# Reshaping a nanobody against a bacterial GIY-YIG protein

Target, a bacterial GIY-YIG domain-containing protein: MSDWFCYLLRCADDTLYCGITNDLEKRLVAHNAGEGAKYTRGRTPVMLLYRENCVDKSAALKREIQIKRLPRAQKWLLCGISPQAVG

Starting nanobody: QVQLVESGGGSVQAGGSLRLSCAASGVTSRLLYMGWFRQAPGKQREFVAAIITKDDSPYYADSVKGRFTITRDNAKNTMYLQMDSLKPEDTAVYYCNALAARSPTRADMYWGQGTQVTVSS

Folding the sequences together gives this model.
């Protein structure tokens, strides 16, 4: 198993953020400290809902693109949450 | 069912110290990290500190660096926040939180009920 993950965060405003990383715990702490990404600054605390181990960085990048293109409802389903339950 | 219980809050004069504790019970899966947020009246909840459980690496918000120290007792699933050189702006309800892996693809975040810290000038 590689160290690369593609992941989804639930932000404080109930939007979803997709990213990749080779150190998931450190990346999540960075997001919550306001040092993660421009999008997640001002939307903390963020909650890790979904993580997917990828075979390498290239696979993680490709998966990130695929997930970002998904409709909002499908992103929530990846997180194991019914789109209707979110509203 | 993971439960987080904070303790150690209270009132102190500026320049004083407090030590917060957070005990995790009902832990049936691996904790990924434990941390502290705080919320002052009329403000949004903000990050204070976190500790990553695999290597106990600590992380701090800029506003508390050099004054606060986070540690963990692995044997007891208990986290501590030593708060030194306290300032009135540190006054807030402090919340313990933890991230637990539920499965290879899912994680859950848990919150405590909070403990009040009041710093008088």
């Amino acid at each position: 198993m590689s160290d690369w993950f593609c992941y989804l965060l639930r932000c404080a405003d109930d939007t979803l953020y997709c990213g990749i990383t080779n150190d998931l715990e450190k990346r999540l702490v960075a997001h919550n400290a306001g040092e993660g990404a421009k999008y997640t600054r001002g939307r903390t605390p963020v909650m890790l809902l979904y993580r997917e181990n990828c075979v390498d960085k290239s696979a993680a990048l490709k998966r990130e693109i695929q997930i970002k293109r998904l409709p909002r409802a499908q992103k929530w389903l990846l997180c194991g949450i019914s789109p209707q339950a979110v509203g | 069912q993971v439960q987080l219980v904070e303790s150690g809050g209270g009132s102190v004069q500026a320049g004083g110290s407090l030590r917060l504790s957070c005990a995790a019970s009902g832990v049936t899966s691996r904790l990924l990290y434990m941390g502290w947020f705080r919320q002052a009246p009329g403000k949004q909840r903000e990050f204070v500190a976190a500790i990553i459980t695999k290597d106990d690496s600590p992380y701090y918000a800029d506003s508390v660096k050099g004054r606060f120290t986070i540690t963990r007792d692995n044997a007891k699933n208990t986290m501590y926040l030593q708060m030194d050189s306290l300032k009135p702006e540190d006054t807030a309800v402090y919340y313990c939180n933890a991230l637990a892996a539920r499965s290879p693809t899912r994680a859950d975040m848990y919150w405590g009920q909070g403990t009040q810290v009041t710093v008088s000038s």

The site spans the target's helical stretch E25 to A33, its strand M47 to R51, and nearby residues including D23, P45, L78 and C79. The binder's CDR1 and CDR2 face the helix, while CDR3 lies along the strand. Numbering is sequential along each chain, and mutations are always in the binder. All structures and binding effects here are computed, not measured.

## Round 1

Q: In CDR3, A107 rests on target L48 and M109 on target M47. Do A107G and M109A reduce affinity?

A: No, they raise predicted affinity, and this becomes the current lead. G107 makes a backbone hydrogen bond with target L49, while A109 still touches M47. Glycine may let the loop approach the strand more closely, though neither mutation is tested alone.

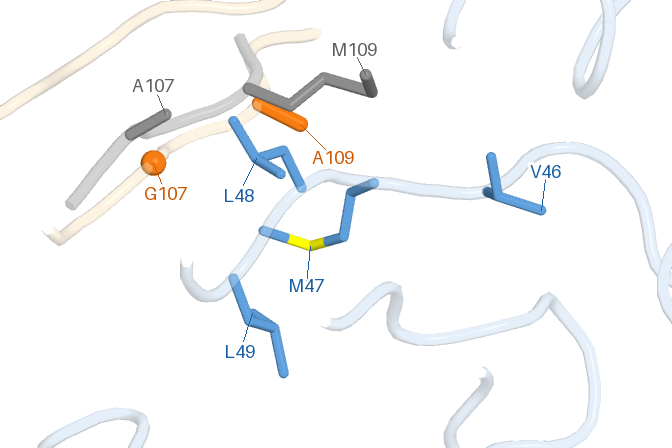
A107G and M109A near target M47, L48 and L49, with old side chains gray, new ones orange and target residues blue. Throughout, dashed lines are the polar contacts of just the one model drawn; the description keeps to bonds found in a majority of the models.

## Round 2

Q: R106 in CDR3 touches target C79 and hydrogen-bonds to the backbone of L78 and C79. Does R106S loosen the binder's hold?

A: Yes, the predicted hold is greatly reduced, and no reliable pose emerges. Serine is probably too short to reach those backbone groups.

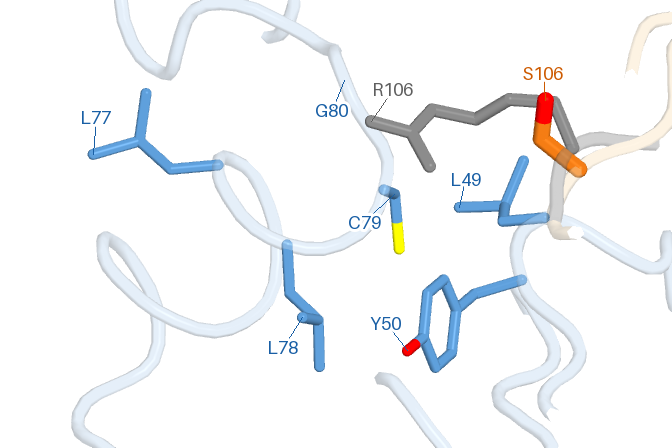
R106S near target L78 and C79.

## Round 3

Q: R30 in CDR1 sits near the similarly charged target R51, while CDR2's A50 and Y59 touch target V29. Do R30W, A50Y and Y59D strengthen or weaken binding?

A: They are predicted to weaken it sharply, leaving the pose uncertain. Crowding at position 50 or losing the ring at 59 could be responsible.

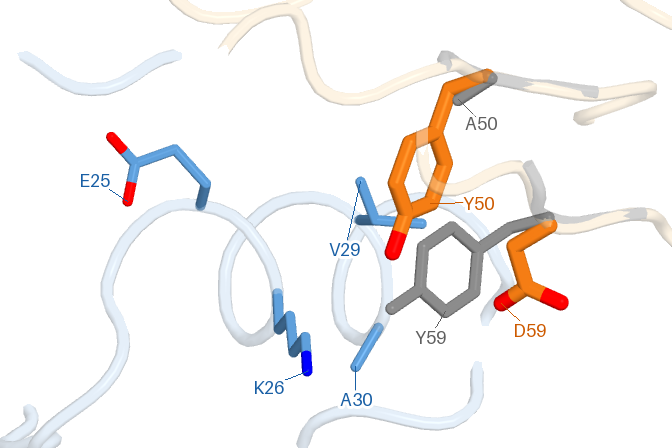
A50Y and Y59D near target K26 and V29, with the variant laid onto the earlier pose.

## Round 4

Q: Y33 in CDR1 covers target L28 and V29 and hydrogen-bonds to N32. Binder A50 touches target V29, and CDR3's P104 has a backbone hydrogen bond with target R51. Would Y33I, A50I and P104R change binding?

A: Yes, predicted binding is far weaker, with no dependable pose. Isoleucine cannot supply tyrosine's hydrogen bond, but any of the three may contribute.

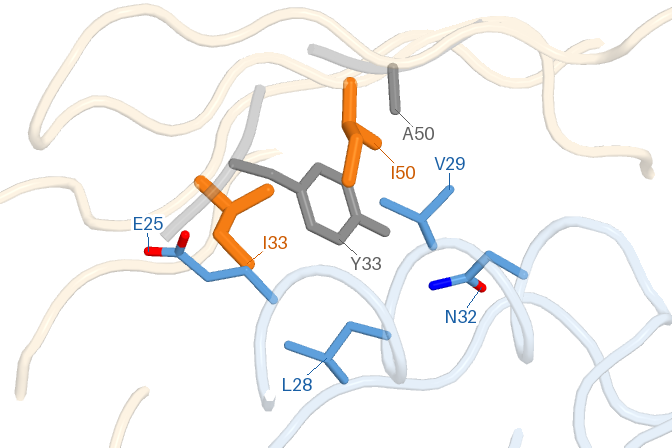
Y33I and A50I near target L28, V29 and N32.

## Round 5

Q: L32 in CDR1 touches target E25, A50 meets target V29, and G107 bonds to target L49. Do L32W, A50V and G107W hurt binding?

A: Yes, predicted binding suffers badly, and the binder cannot be placed reliably. All three add bulk where space may be limited.

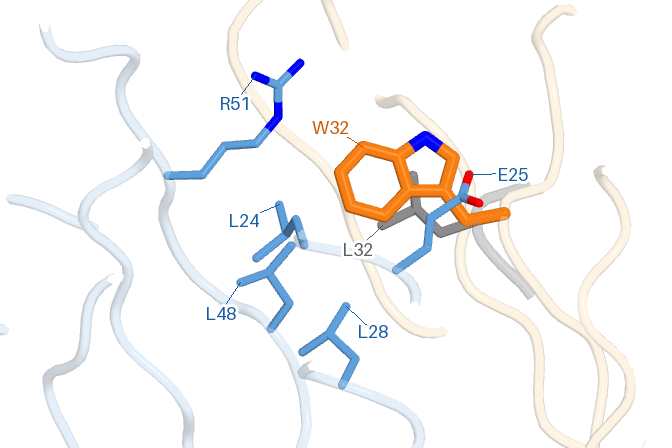
L32W near target E25 and L28.

## Round 6

Q: Y33 contacts the target helix, and A109 touches target M47. Is it true that Y33F and A109F leave binding unaffected?

A: No, predicted binding drops steeply, without a trustworthy pose. The missing hydroxyl at 33 and the added ring at 109 are both plausible causes.

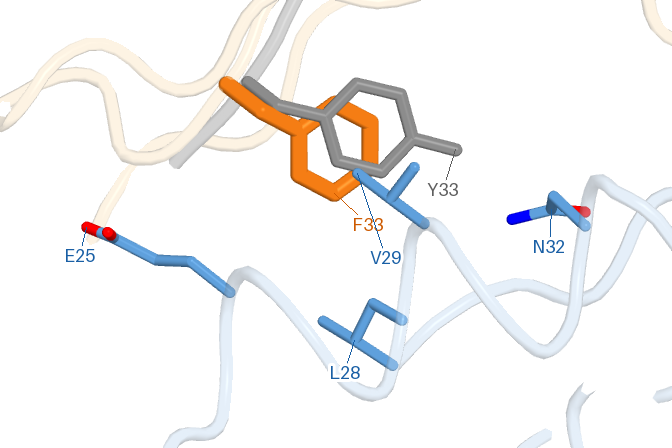
Y33F near target L28, V29 and N32.

## Round 7

Q: Y33 lies on the target helix, CDR3's A101 grazes target R51, and G107 pairs with target L49. Do Y33D, A101R and G107H reduce affinity?

A: Yes, predicted affinity falls greatly, and the pose is unresolved. Aspartate may suit the nonpolar helix patch poorly, arginine may repel R51, and histidine may crowd the strand.

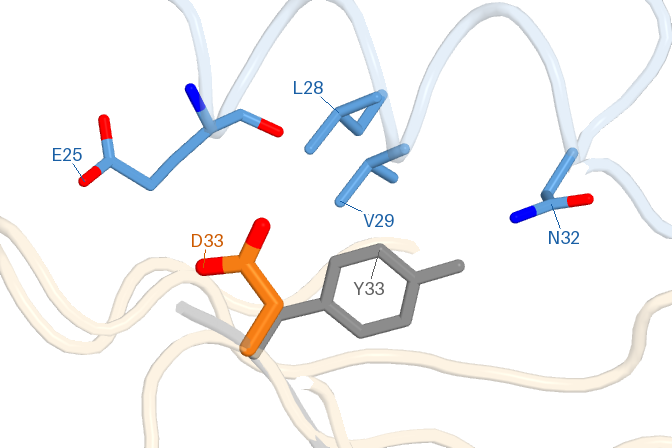
Y33D near target L28, V29 and N32, with the variant laid onto the earlier pose.

## Round 8

Q: I52 in CDR2 lies against target E25, K26 and V29, and A109 against target M47. Do I52A and A109G loosen the hold?

A: Yes, the modelled hold is much weaker, with no convincing pose. Both remove nonpolar surface, which probably costs packing.

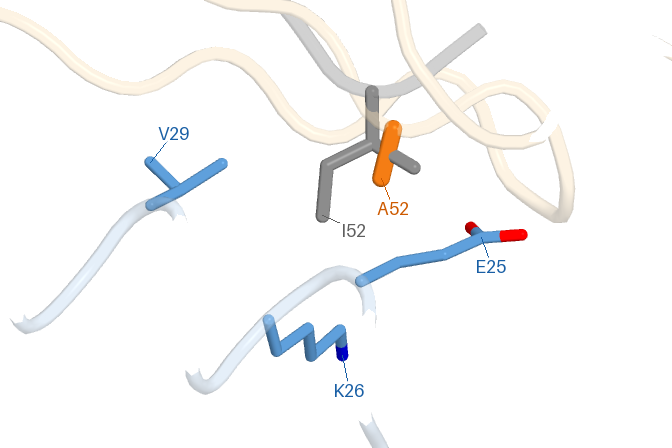
I52A near target E25, K26 and V29.

## Round 9

Q: Y33 meets target L28, V29 and N32, while R106 reaches target L78 and C79. Do Y33D and R106Q strengthen or weaken binding?

A: They are predicted to weaken it severely, and no pose is reliable. Like serine, glutamine lacks arginine's full reach and charge, though Y33D may also contribute.

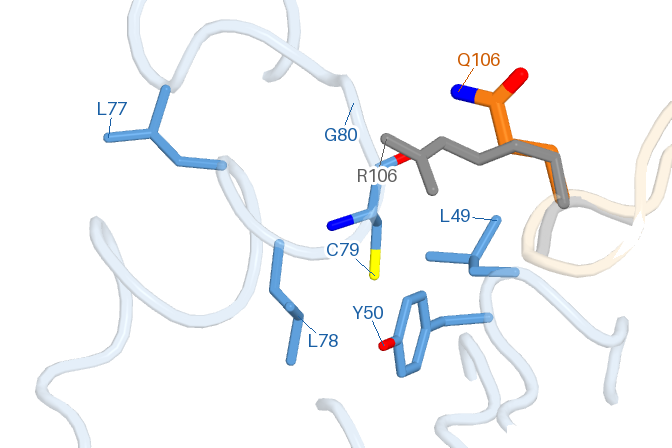
R106Q near target L78 and C79, with the variant laid onto the earlier pose.

## Round 10

Q: A101 only brushes target R51. Would A101L bind any differently from the current lead?

A: Yes, more strongly in the prediction, so it is carried forward. L101 packs against R51, probably using the hydrocarbon stem of that arginine. This appears to outweigh the loss of binder S103's backbone hydrogen bond with R51.

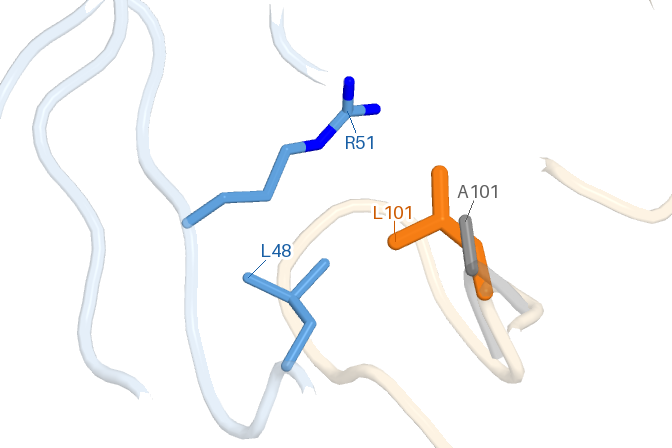
A101L near target L48 and R51.

## Round 11

Q: Y33 sits on the target helix, and P104 bonds to target R51. Do Y33W and P104W hurt binding?

A: Yes, predicted binding suffers greatly. W104 keeps the backbone bond. W33 touches V29 and N32 but loses the L28 contact and the hydrogen bond, and binder A50 leaves V29. The larger ring may fit the helix poorly, though it is not tested alone.

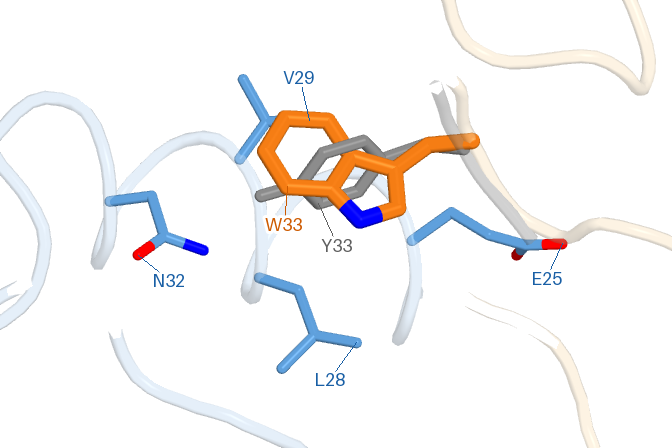
Y33W near target L28, V29 and N32.

## Round 12

Q: L32 touches target E25, and A109 touches target M47. Is binding unaffected by L32A and A109V?

A: No, predicted binding drops sharply. Both positions keep their partners, while binder L99 shifts from target L28 and M47 to L48, and binder K54 stops packing against E25. These changes do not clearly explain so large a loss.

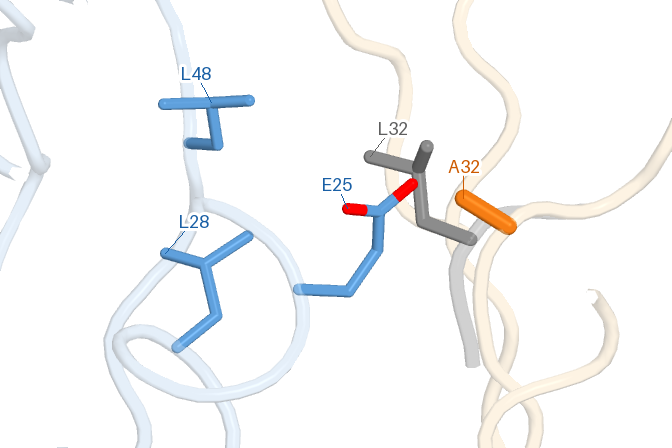
L32A near target E25 and L28.

## Round 13

Q: In CDR3, L99 touches target L28 and M47, T105 rests on target Y50 and pairs with the R51 backbone, and D108 skims target M47 and L48. Do L99Q, T105M and D108K reduce affinity?

A: No, they raise predicted affinity, giving a new current lead. Q99 keeps the packing and adds hydrogen bonds to the backbone of target V46 and L48. M105 retains threonine's contacts, and K108 only grazes L48. Glutamine's amide is a plausible source of the gain, but no variant isolates it.

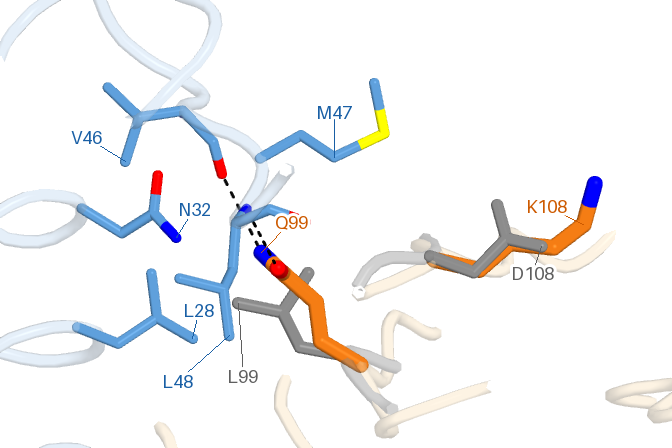
L99Q and D108K near target V46, M47 and L48.

## Round 14

Q: Y33 hydrogen-bonds to target N32, K54 in CDR2 forms salt bridges with target D23 and E25, and L101 rests on target R51. Do Y33F, K54T and L101D loosen the hold?

A: Yes, the predicted hold is greatly reduced. F33 still covers L28 and V29 but loses the hydrogen bond, and T54 loses both salt bridges. D101 gains one with R51, apparently too little to compensate.

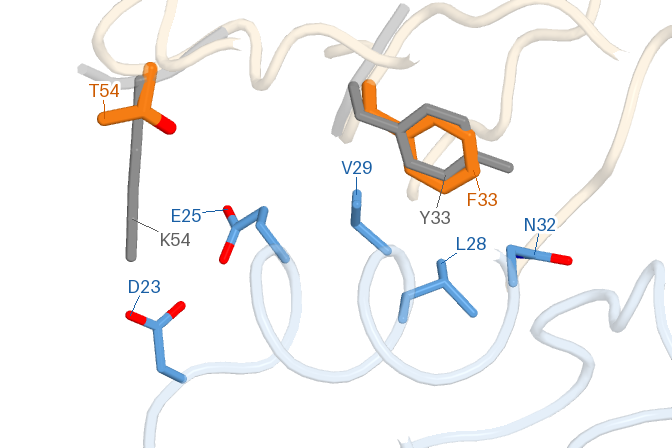
Y33F and K54T near target D23, E25 and N32.

## Round 15

Q: Y33 touches target L28, V29 and N32. Does Y33G alone strengthen or weaken binding?

A: It is predicted to weaken it. G33 makes no lasting contact, and binder Q99 loses target L28, so tyrosine probably also supports neighboring packing. The loss is milder than in the combined Y33 variants, whose other mutations may share the blame.

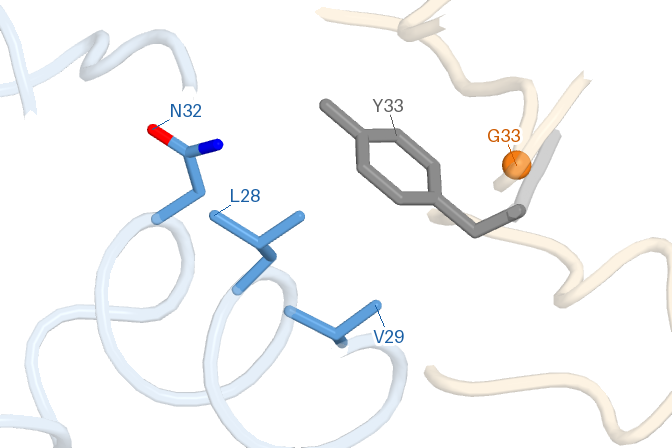
Y33G near target L28, V29 and N32.

## Round 16

Q: L32 touches target E25, I52 touches target E25 and K26, and K108 skims target L48. Would L32N, I52L and K108I change binding?

A: Yes, predicted binding is weaker. N32 on the binder gains a hydrogen bond to E25, L52 adds V29, and I108 barely meets the strand. However, binder K54 loses its salt bridge and packing with E25, and A50 loses V29, which may outweigh the gains.

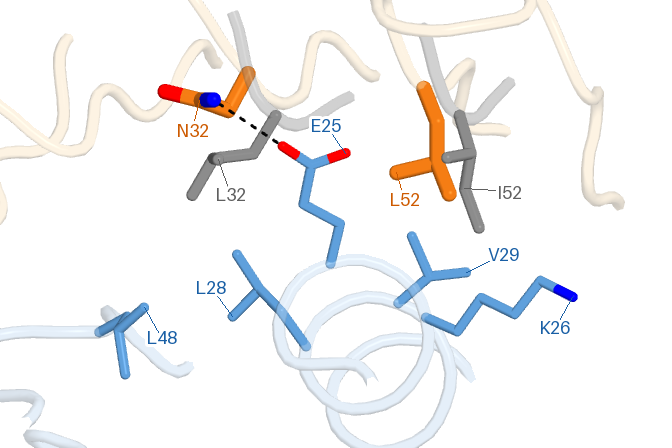
I52L and L32N near target E25, K26 and V29.

## Round 17

Q: G107 makes a backbone hydrogen bond with target L49. Does G107K hurt binding?

A: Yes, predicted binding suffers badly. K107 has no stable contact, and binder P104 and M105 lose their contacts with target Y50 and R51. A long side chain probably pushes CDR3 off the strand, consistent with the tryptophan and histidine variants.

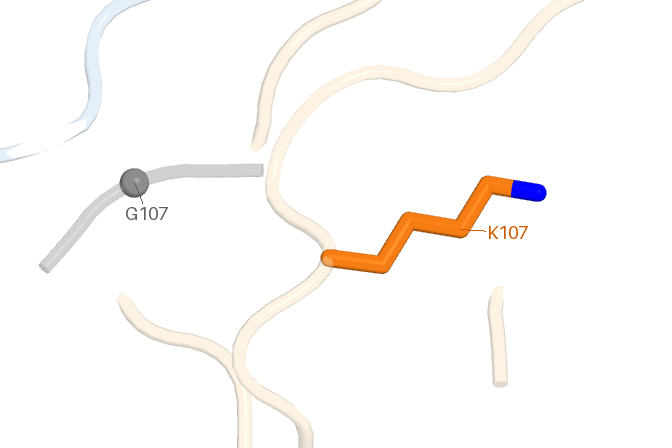
G107K, with the old binder laid onto the new pose and no target residue close enough to draw.

## What the target asks of a binder

The best design comes from round 13 and carries L99Q, A101L, T105M, A107G, D108K and M109A. It is predicted to bind far better than the start, with a confidently modelled interface.

Final sequence: QVQLVESGGGSVQAGGSLRLSCAASGVTSRLLYMGWFRQAPGKQREFVAAIITKDDSPYYADSVKGRFTITRDNAKNTMYLQMDSLKPEDTAVYYCNAQALRSPMRGKAYWGQGTQVTVSS

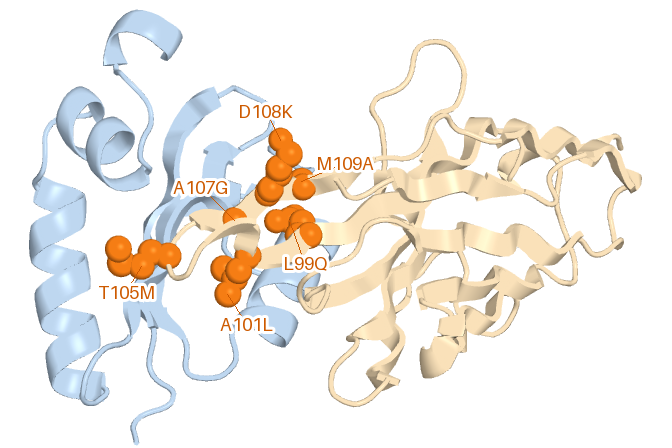
The final complex, with the target pale blue, the binder pale orange and side chains that differ from the start as orange spheres.

Along the target strand, the predictions favor a close-lying CDR3 with backbone hydrogen bonds from positions 104, 105 and 107. They favor glycine at 107, leucine at 101 against target R51, and arginine at 106 reaching target L78 and C79. Glutamine at 99 and alanine at 109 also fit, though both arrive with other mutations.

On the target helix, they favor tyrosine at 33 for both packing and hydrogen bonding. Mutations tested only in combination also suggest keeping nonpolar L32 and I52, a small residue at 50, and a positive K54 beside target D23 and E25. Binder framework residues F37, F47 and W111 add aromatic packing but are never varied.

The predictions argue against bulk at 107, shortening R106, removing the ring at 33, and trading established contacts for a single new polar bond.